Reading a nanobody interface on Rv1152

The surface this nanobody covers on Rv1152, a bacterial helix-turn-helix transcriptional regulator, is a patchwork of helices and loops. It takes in a tryptophan near the start of the chain, a helix that ends in a run of small residues, and a later stretch that mixes hydrophobic and charged side chains.

Target sequence: MELRDWLRVDVKAGKPLFDQLRTQVIDGVRAGALPPGTRLPTVRDLAGQLGVAANTVARAYRELESAAIVETRGRFGTFISRFDPTDAAMAAAAKEYVGVARALGLTKSDAMRYLTHVPDD

Starting nanobody: EVQLVESGGGLVQPGGSLRLSCAASGGTSSSNPMGWFRQAPGKEREFVAAINLYYGNTAYADSVKGRFTISADNSKNTAYLQMNSLKPEDTAVYYCAKSRSLYGYDWGQGTLVTVSS

Predicted starting complex, target first:
Amino acid sequence: MELRDWLRVDVKAGKPLFDQLRTQVIDGVRAGALPPGTRLPTVRDLAGQLGVAANTVARAYRELESAAIVETRGRFGTFISRFDPTDAAMAAAAKEYVGVARALGLTKSDAMRYLTHVPDD
Amino acid sequence: EVQLVESGGGLVQPGGSLRLSCAASGGTSSSNPMGWFRQAPGKEREFVAAINLYYGNTAYADSVKGRFTISADNSKNTAYLQMNSLKPEDTAVYYCAKSRSLYGYDWGQGTLVTVSS
């Protein structure tokens, strides 16, 4: 399955194009359409295929790499990660969040109540 | 927590058609992707088709392109797999899946599709 066949760009949507690309790559991985180890097109190739600026694709790839969704292997290209980063990433974020709550004198239960006020996207 | 209910499997002759349904309930966001996988006896579970409920994009395994069509009804939280021009090699248990993490899935119970003359 070709990544360009999965992706859609909507310049009229209220989201930046790099975020649209980033989100859809994640969705493709989660749906099983982009298996672990899949090689992604180069930034230049994908930008040409989608008709978007190279910097848009480059930013999406950087953010995916930062989240460990993809890994860059130098001259060999960018690949869908073989490891699920979810548990580690969520545990680290939760530890940091509870740490902030503790620094403010709040309990873990207090911190959990604040989560109900975070809006959905 | 998320519950997936599959339906539509059965016995069909080669060249025939079936439509599978997967209804999701419980804690599901509208932007979660939904997908279909299948597992033939003695084989690993393989990807068949996926749809992004928010963007509407679809993807298909090469073996089913042009024959299968995935769609969704977001108001019913339901995905559909229309299977046309069925072949004996399409015989498998078909599972719908909803992602909970990058590689973790909530699976349905599976629905058996048998294609034989």
């Amino acid at each position: 399955m070709e990544l360009r066949d999965w992706l859609r760009v909507d310049v009229k949507a209220g989201k930046p194009l790099f975020d649209q690309l980033r989100t859809q790559v994640i969705d493709g991985v989660r749906a099983g359409a982009l298996p672990p180890g899949t090689r992604l097109p180069t930034v230049r190739d994908l930008a040409g295929q989608l008709g978007v600026a190279a910097n848009t694709v480059a930013r999406a790839y950087r953010e995916l790499e930062s989240a460990a969704i993809v890994e860059t292997r130098g001259r060999f290209g960018t690949f869908i990660s073989r490891f699920d980063p979810t548990d580690a990433a969520m545990a680290a974020a939760a530890k940091e969040y509870v740490g902030v709550a503790r620094a403010l004198g709040l309990t873990k239960s207090d911190a959990m109540r604040y989560l109900t006020h975070v809006p959905d996207d | 927590e998320v519950q997936l209910v599959e339906s539509g499997g059965g016995l069909v002759q080669p060249g025939g058609s079936l439509r599978l349904s997967c209804a999701a309930s419980g804690g599901t966001s509208s932007s979660n992707p939904m997908g279909w996988f299948r597992q033939a006896p003695g084989k690993e579970r393989e990807f068949v088709a996926a749809i992004n409920l928010y963007y509407g994009n679809t993807a298909y395994a090469d073996s089913v392109k042009g024959r299968f069509t995935i769609s969704a009804d977001n108001s019913k939280n339901t995905a559909y797999l229309q299977m046309n021009s069925l072949k004996p090699e399409d015989t498998a248990v078909y599972y719908c899946a909803k992602s909970r993490s990058l590689y973790g899935y909530d699976w349905g119970q599976g629905t058996l599709v048998t294609v034989s003359s």

Each step changes the current lead, meaning the best design so far. All structures and outcomes here are computed predictions, not measurements. Residues are numbered sequentially along each chain rather than by an antibody scheme, and CDR1, CDR2 and CDR3 are the nanobody's binding loops.

1. Carrying R100W, the binder is predicted to interact more weakly with the target than the starting design does. Its Arg100, in CDR3, only grazes target Arg30, and tryptophan merely brushes Arg30 and Asp87. The large ring seems to find nothing to settle against, though such faint contacts hardly explain the loss.

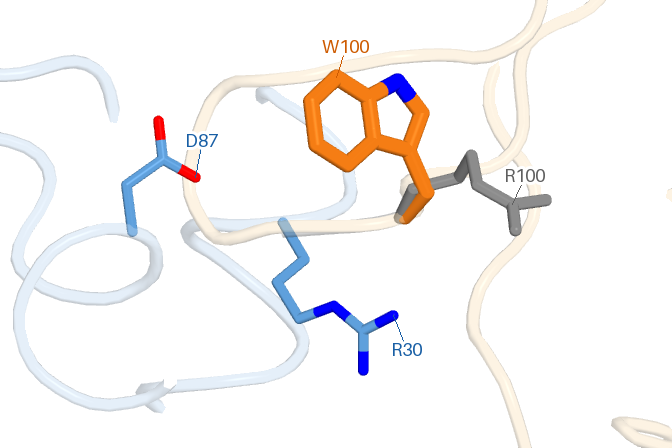
R100W, with the old side chain in gray, the new one in orange, and target Arg30 and Asp87 in blue. The close-ups each come from a single predicted structure, whose polar contacts are dashed; the discussion ignores those that don't recur across predictions.

2. Set against the current lead, A50F/N57Y is judged worse in modelled binding. In CDR2, Asn57 hydrogen-bonds to target Gln24 and the backbone of Trp6, while Ala50 lightly touches target Trp6 and Ala31. Aromatic rings may crowd this area, but the variant cannot be placed reliably, and neither change can be blamed alone.

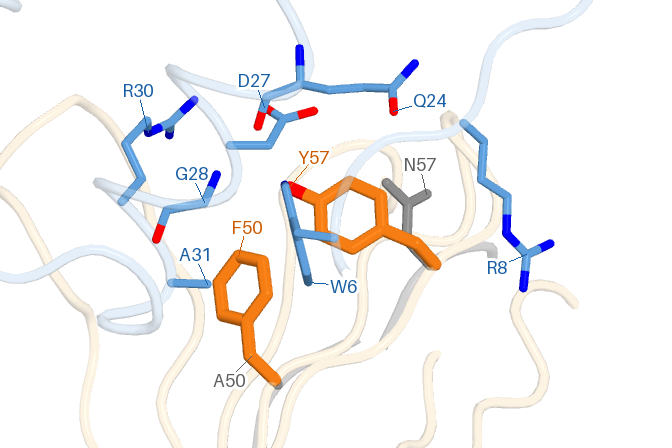
A50F/N57Y laid onto the earlier design's pose, near target residues including Trp6, Arg8, Gln24 and Ala31.

3. Under N32Y/S101Y/Y103F, interaction with the target is expected to be disfavoured. In the lead, Ser101 hydrogen-bonds to target Asp84 and Tyr103 to the backbone of target Ser81, while Asn32 makes little contact. Phenylalanine lacks tyrosine's hydroxyl, so lost hydrogen bonding is plausible, though the variant's binding geometry is uncertain.

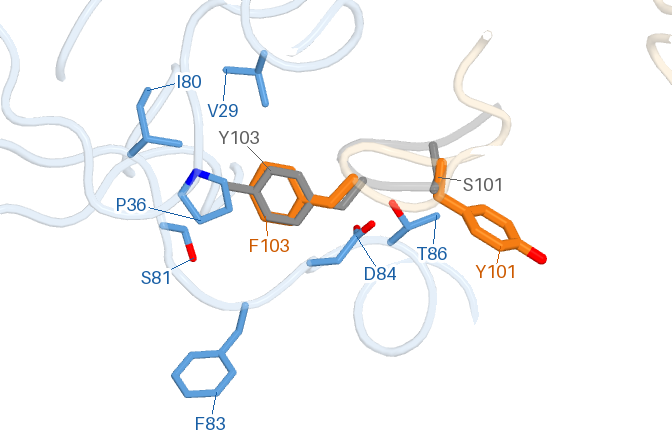
S101Y and Y103F among target residues including Val29, Pro36, Ser81 and Asp84.

4. Per the model, N57E probably lowers affinity for the target. Besides forming hydrogen bonds, the binder's Asn57 rests against target Trp6 and Arg8. No dependable structure emerges for the variant, but an asparagine side chain can donate hydrogen bonds and a charged glutamate cannot, which may matter beside the target's backbone.

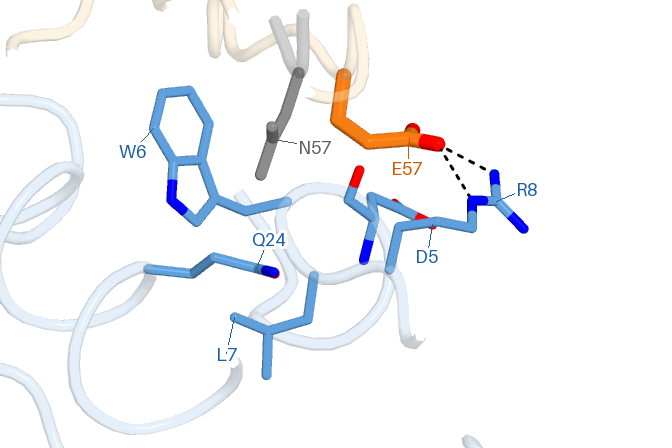
N57E beside target Asp5, Trp6, Leu7, Arg8 and Gln24.

5. With Y55S/T58I/S101G, the binder's predicted interaction is far weaker than the current lead's. The changes remove the Tyr55 ring that lies against target Gln24 and the Ser101 hydroxyl that bonds to target Asp84; Thr58 is only marginally involved. Either loss could hurt, but the effects cannot be separated, and how the variant sits is unclear.

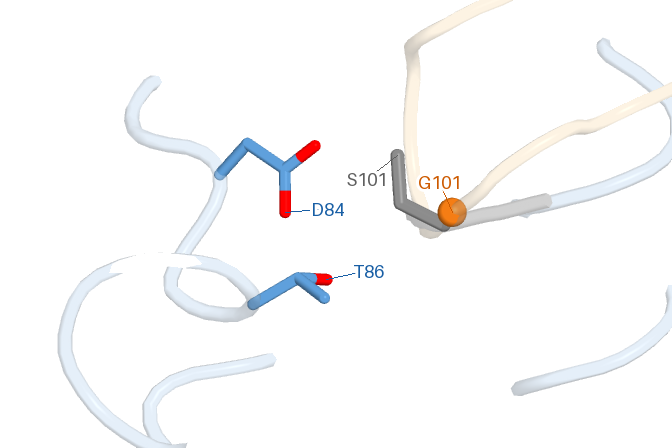
S101G next to target Asp84 and Thr86.

6. Compared with the current lead, S99G comes out worse in computed binding. The binder's Ser99 leans on target Arg30 and hydrogen-bonds to it through both side chain and backbone. Glycine gives up the side chain and may loosen CDR3, although there is no trustworthy pose to confirm this.

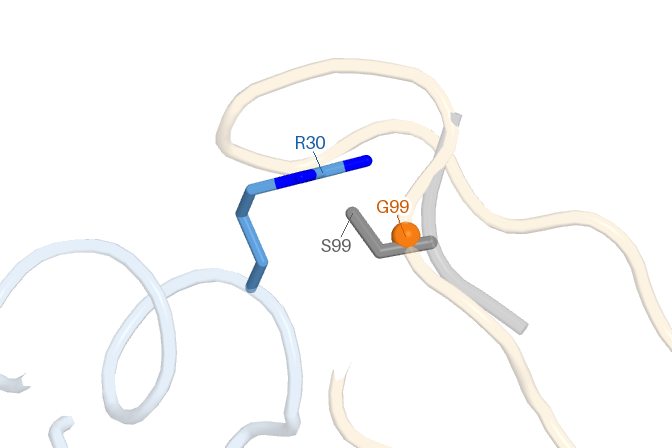
S99G next to target Arg30.

7. Under Y55L, the predicted interaction is essentially unaffected. Leucine sits against target Gln24 just as the binder's tyrosine does, suggesting that this contact needs some bulk but no aromatic ring. With nothing gained, the starting design remains the lead.

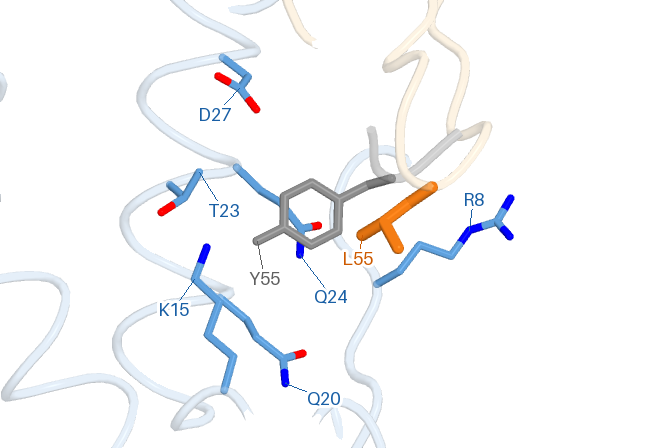
Y55L with target residues including Arg8, Gln20 and Gln24.

8. The model suggests that G56T/L102I reduces affinity. The binder's Ile102 keeps most of leucine's contacts but trades target Val29 for Arg30. Thr56 finds no stable partner, and neighbouring Asn57 loses its packing against target Arg8, although Ala50 now meets target Ala31. Both new side chains branch close to the backbone, and either might fit its loop less comfortably.

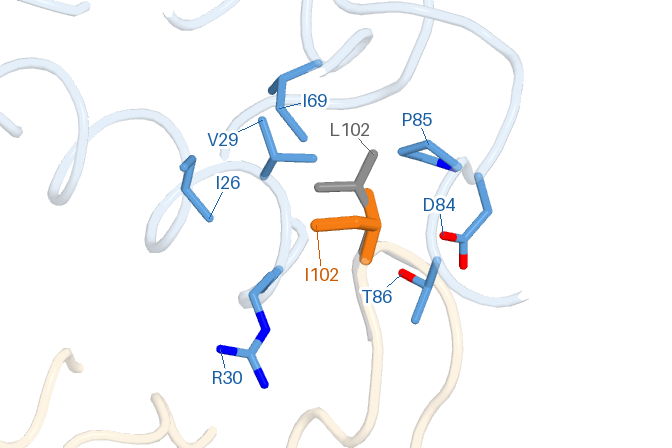
L102I among target residues including Val29, Arg30, Ile69 and Pro85.

9. Carrying S31Q/I51L, the binder forms a stronger predicted interaction, and this variant becomes the current lead. The changed residues offer no direct explanation: Gln31 loses serine's faint touch on target Asp27, and Leu51 skims target Trp6 as isoleucine does. Framework Phe37 gains contact with target Gly32, so the benefit may come from a shift in how the nanobody sits.

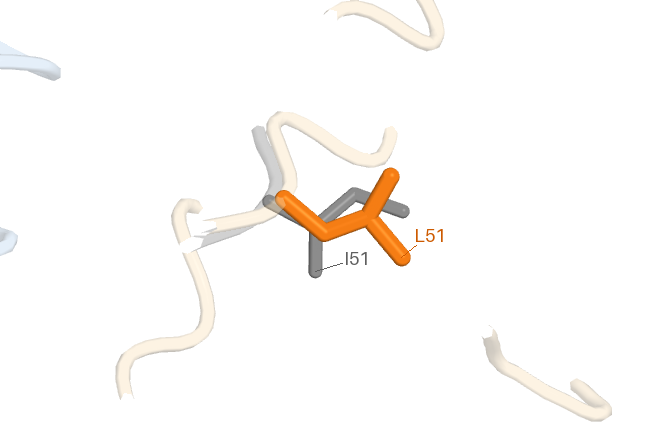
I51L, with no target residue close enough to be drawn.

10. Weighed against the new lead, Y55F/L102F is judged worse in predicted binding. The binder's Tyr55 now reaches both Arg8 and Gln24 on the target, whereas Phe55 keeps only Gln24. Phe102 retains leucine's partners and adds target Ile26 and Arg30. The lost Arg8 contact or crowding at position 102 could be responsible; touching more residues does not guarantee a better fit.

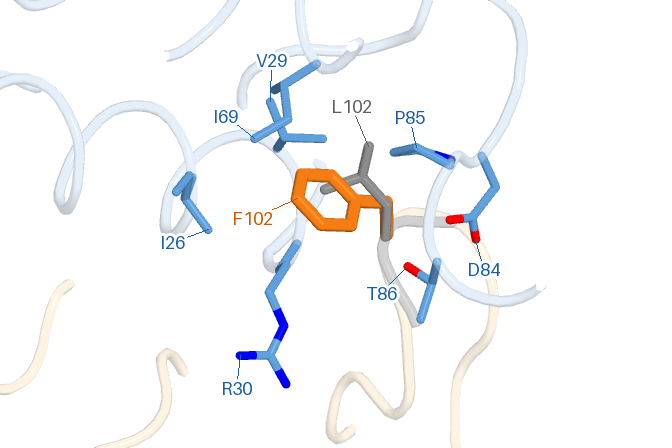
L102F among target residues including Ile26, Val29, Arg30 and Ile69.

11. Under P33A, interaction is predicted to be favoured, and the change is carried forward. In CDR1, Pro33 lies against target Asp27 and Ala31, while alanine meets Asp27 and Trp6. The adjacent binder residue, Asn32, now packs against Asp27 and hydrogen-bonds to it. Removing proline's rigid ring plausibly lets the loop adjust to the target helix.

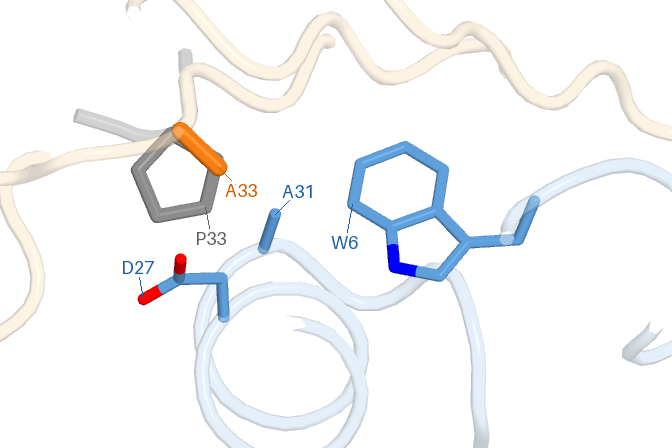
P33A with target Trp6, Asp27 and Ala31.

12. According to the model, M34V/S99W/G104N probably leaves affinity about the same, so the lead stands. Trp99 exchanges serine's hydrogen bonds to target Arg30 for packing across Arg30 and Ala31, while Val34 and Asn104 stay peripheral. Elsewhere, the binder's Phe37, Tyr55 and Leu102 gain contacts, but Asn32 and Ala33 let go of target Asp27. Gains and losses may cancel.

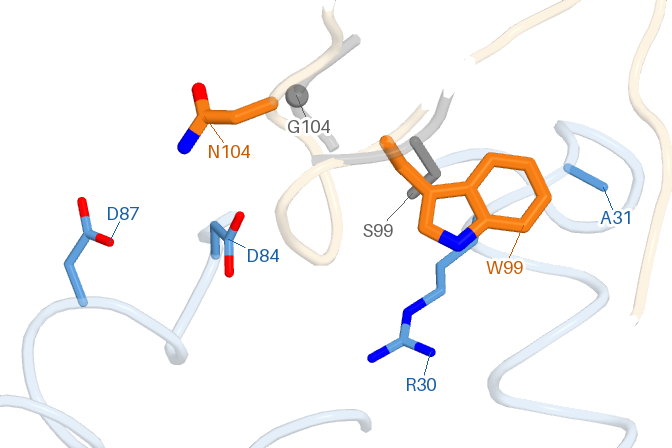
S99W and G104N with target Arg30, Ala31, Asp84 and Asp87.

13. With M34V/Y54K/S99W, the binder's computed interaction is stronger, and all three changes enter the current lead. Trp99 again covers target Arg30 and Ala31, Phe37 picks up Ala31, and Tyr103 reaches target Arg82, though CDR1 loses some contact with target Asp27 and Trp6. Oddly, Lys54 replaces an uninvolved tyrosine with a positive charge near target Lys15, normally a liability. This variant differs from the previous one both in having Y54K and in lacking G104N, so the credit stays unassigned.

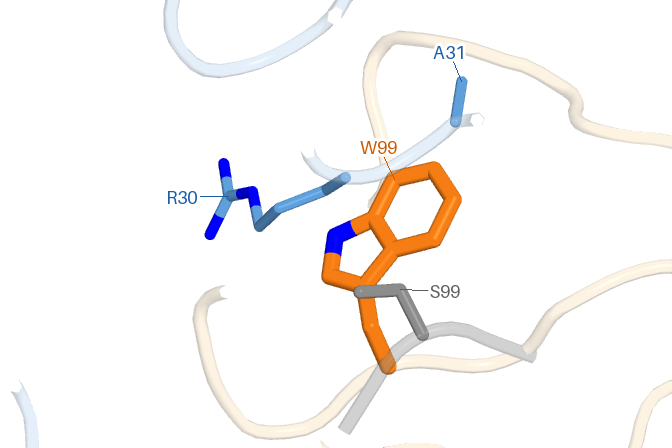
S99W beside target Arg30 and Ala31.

14. Against this lead, S101Y is judged far worse in modelled binding. Tyrosine still touches target Thr86 but loses serine's hydrogen bond to Asp84, and the binder's Tyr103 slips off target Arg82. Hydrogen bonds gained from CDR2 to target Asp27 and Gln24 do not compensate. A short hydroxyl side chain appears important here, consistent with steps 3 and 5.

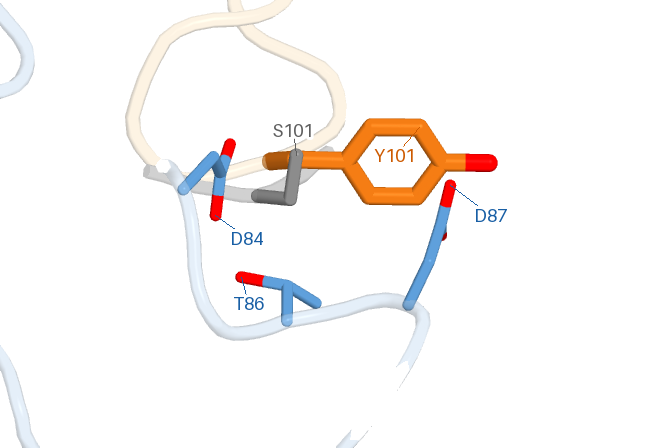
S101Y with target Asp84, Thr86 and Asp87.

15. Under Y103W, the modelled interaction is disfavoured. Tryptophan keeps most of the packing and adds target Ile80, but loses Arg82 and the hydrogen bond to the backbone of Ser81. The site seems to suit tyrosine because it offers a ring for packing with a hydroxyl at its tip.

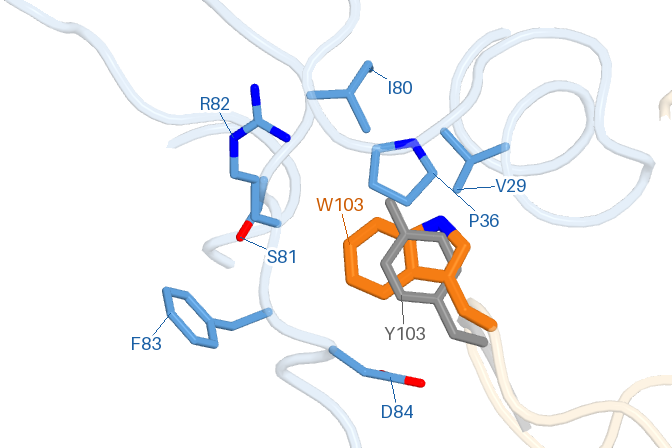
Y103W among target residues including Pro36, Ile80, Ser81 and Arg82.

16. Per the model, G35R probably lowers affinity sharply. The binder's Gly35 lies just within reach of target Ala31, where there may be little room for a long, charged side chain. Crowding is only an inference, since the variant has no well-defined placement.

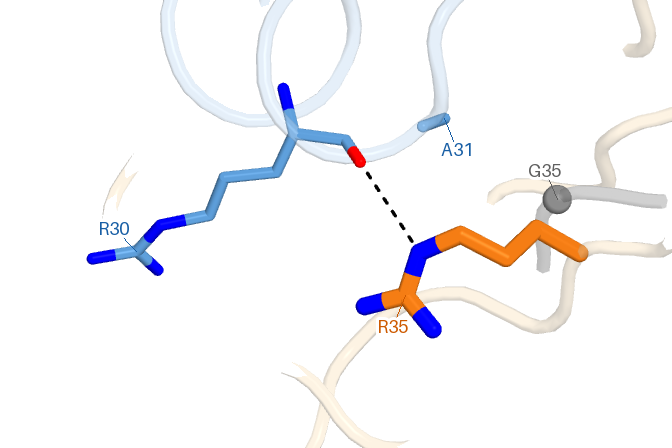
G35R near target Arg30 and Ala31.

17. Carrying G35E/Y103R, the binder is expected to interact far more weakly than the current lead. Binder position 35 again receives a charged side chain, and position 103 loses the ring that lies against target Val29, Pro36 and Phe83. Both changes are plausible causes, and the predicted structure is too uncertain to distinguish them.

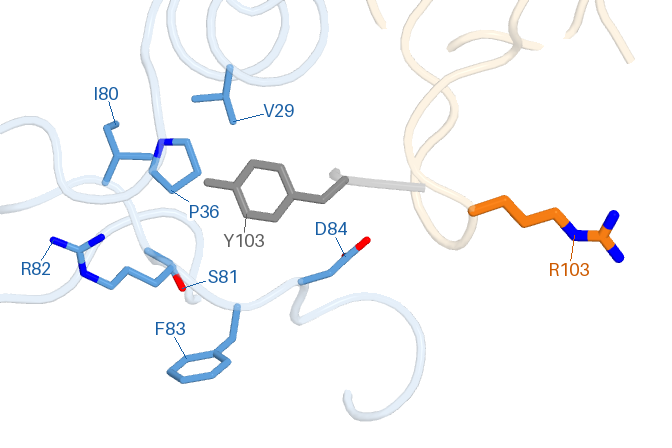
Y103R laid onto the earlier design's pose, among target residues including Val29, Pro36 and Phe83.

18. Compared with the current lead, L51Y is judged worse in computed binding. Leucine and tyrosine both only brush target Trp6. Elsewhere, the binder's Ala33 regains Trp6 while Tyr103 loses target Arg82. The effect may be indirect, as the local contacts do not account for it.

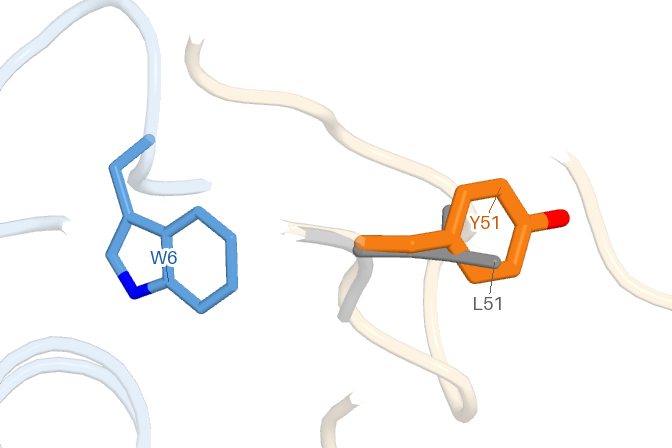
L51Y near target Trp6.

The best design overall comes from step 13 and carries S31Q/P33A/M34V/I51L/Y54K/S99W. Its predicted binding is far better than the starting design's, and its interface is modelled with confidence.

Final nanobody: EVQLVESGGGLVQPGGSLRLSCAASGGTSSQNAVGWFRQAPGKEREFVAALNLKYGNTAYADSVKGRFTISADNSKNTAYLQMNSLKPEDTAVYYCAKWRSLYGYDWGQGTLVTVSS

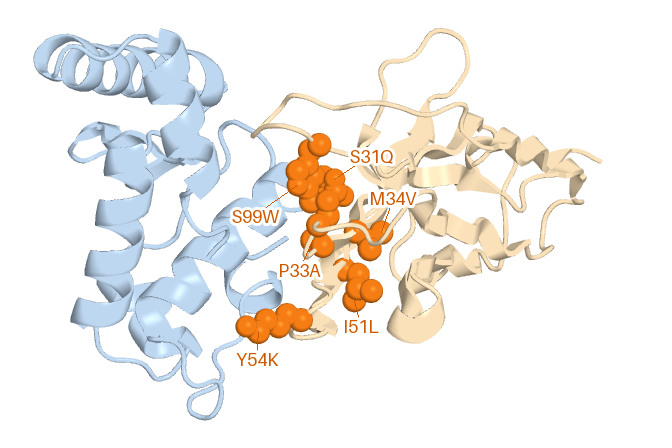
The whole final complex, with the target in pale blue, the binder in pale orange, and side chains that differ from the start as orange spheres.

What does Rv1152 want from a binder? In CDR3, the predictions favour a small hydrogen-bonding serine at 101 for target Asp84, a leucine at 102 against target Val29, Ile69 and Pro85, and a tyrosine at 103 that combines ring packing with a bond to the backbone of target Ser81. Target Arg30 is held by the binder's Tyr105 and position 99, where serine or tryptophan serves but glycine fares worse.

In CDR2, they favour the Asn57 amide against the backbone of target Trp6, with Ala50, Asn52 and Ala59 gathered around that residue and a sizeable side chain at 55 for target Gln24. Framework Phe37 and Phe47 cover the target's small Ala31, Gly32 and Ala33. In CDR1, alanine is preferred to proline at binder position 33, the only gain traced to a single change.

The predictions argue against large or charged replacements for the binder's Gly35, glutamate at 57, tyrosine at 51 and tryptophan at 100. They also warn against adding bulk at 101 or 103 at the cost of the hydrogen bonds those side chains make.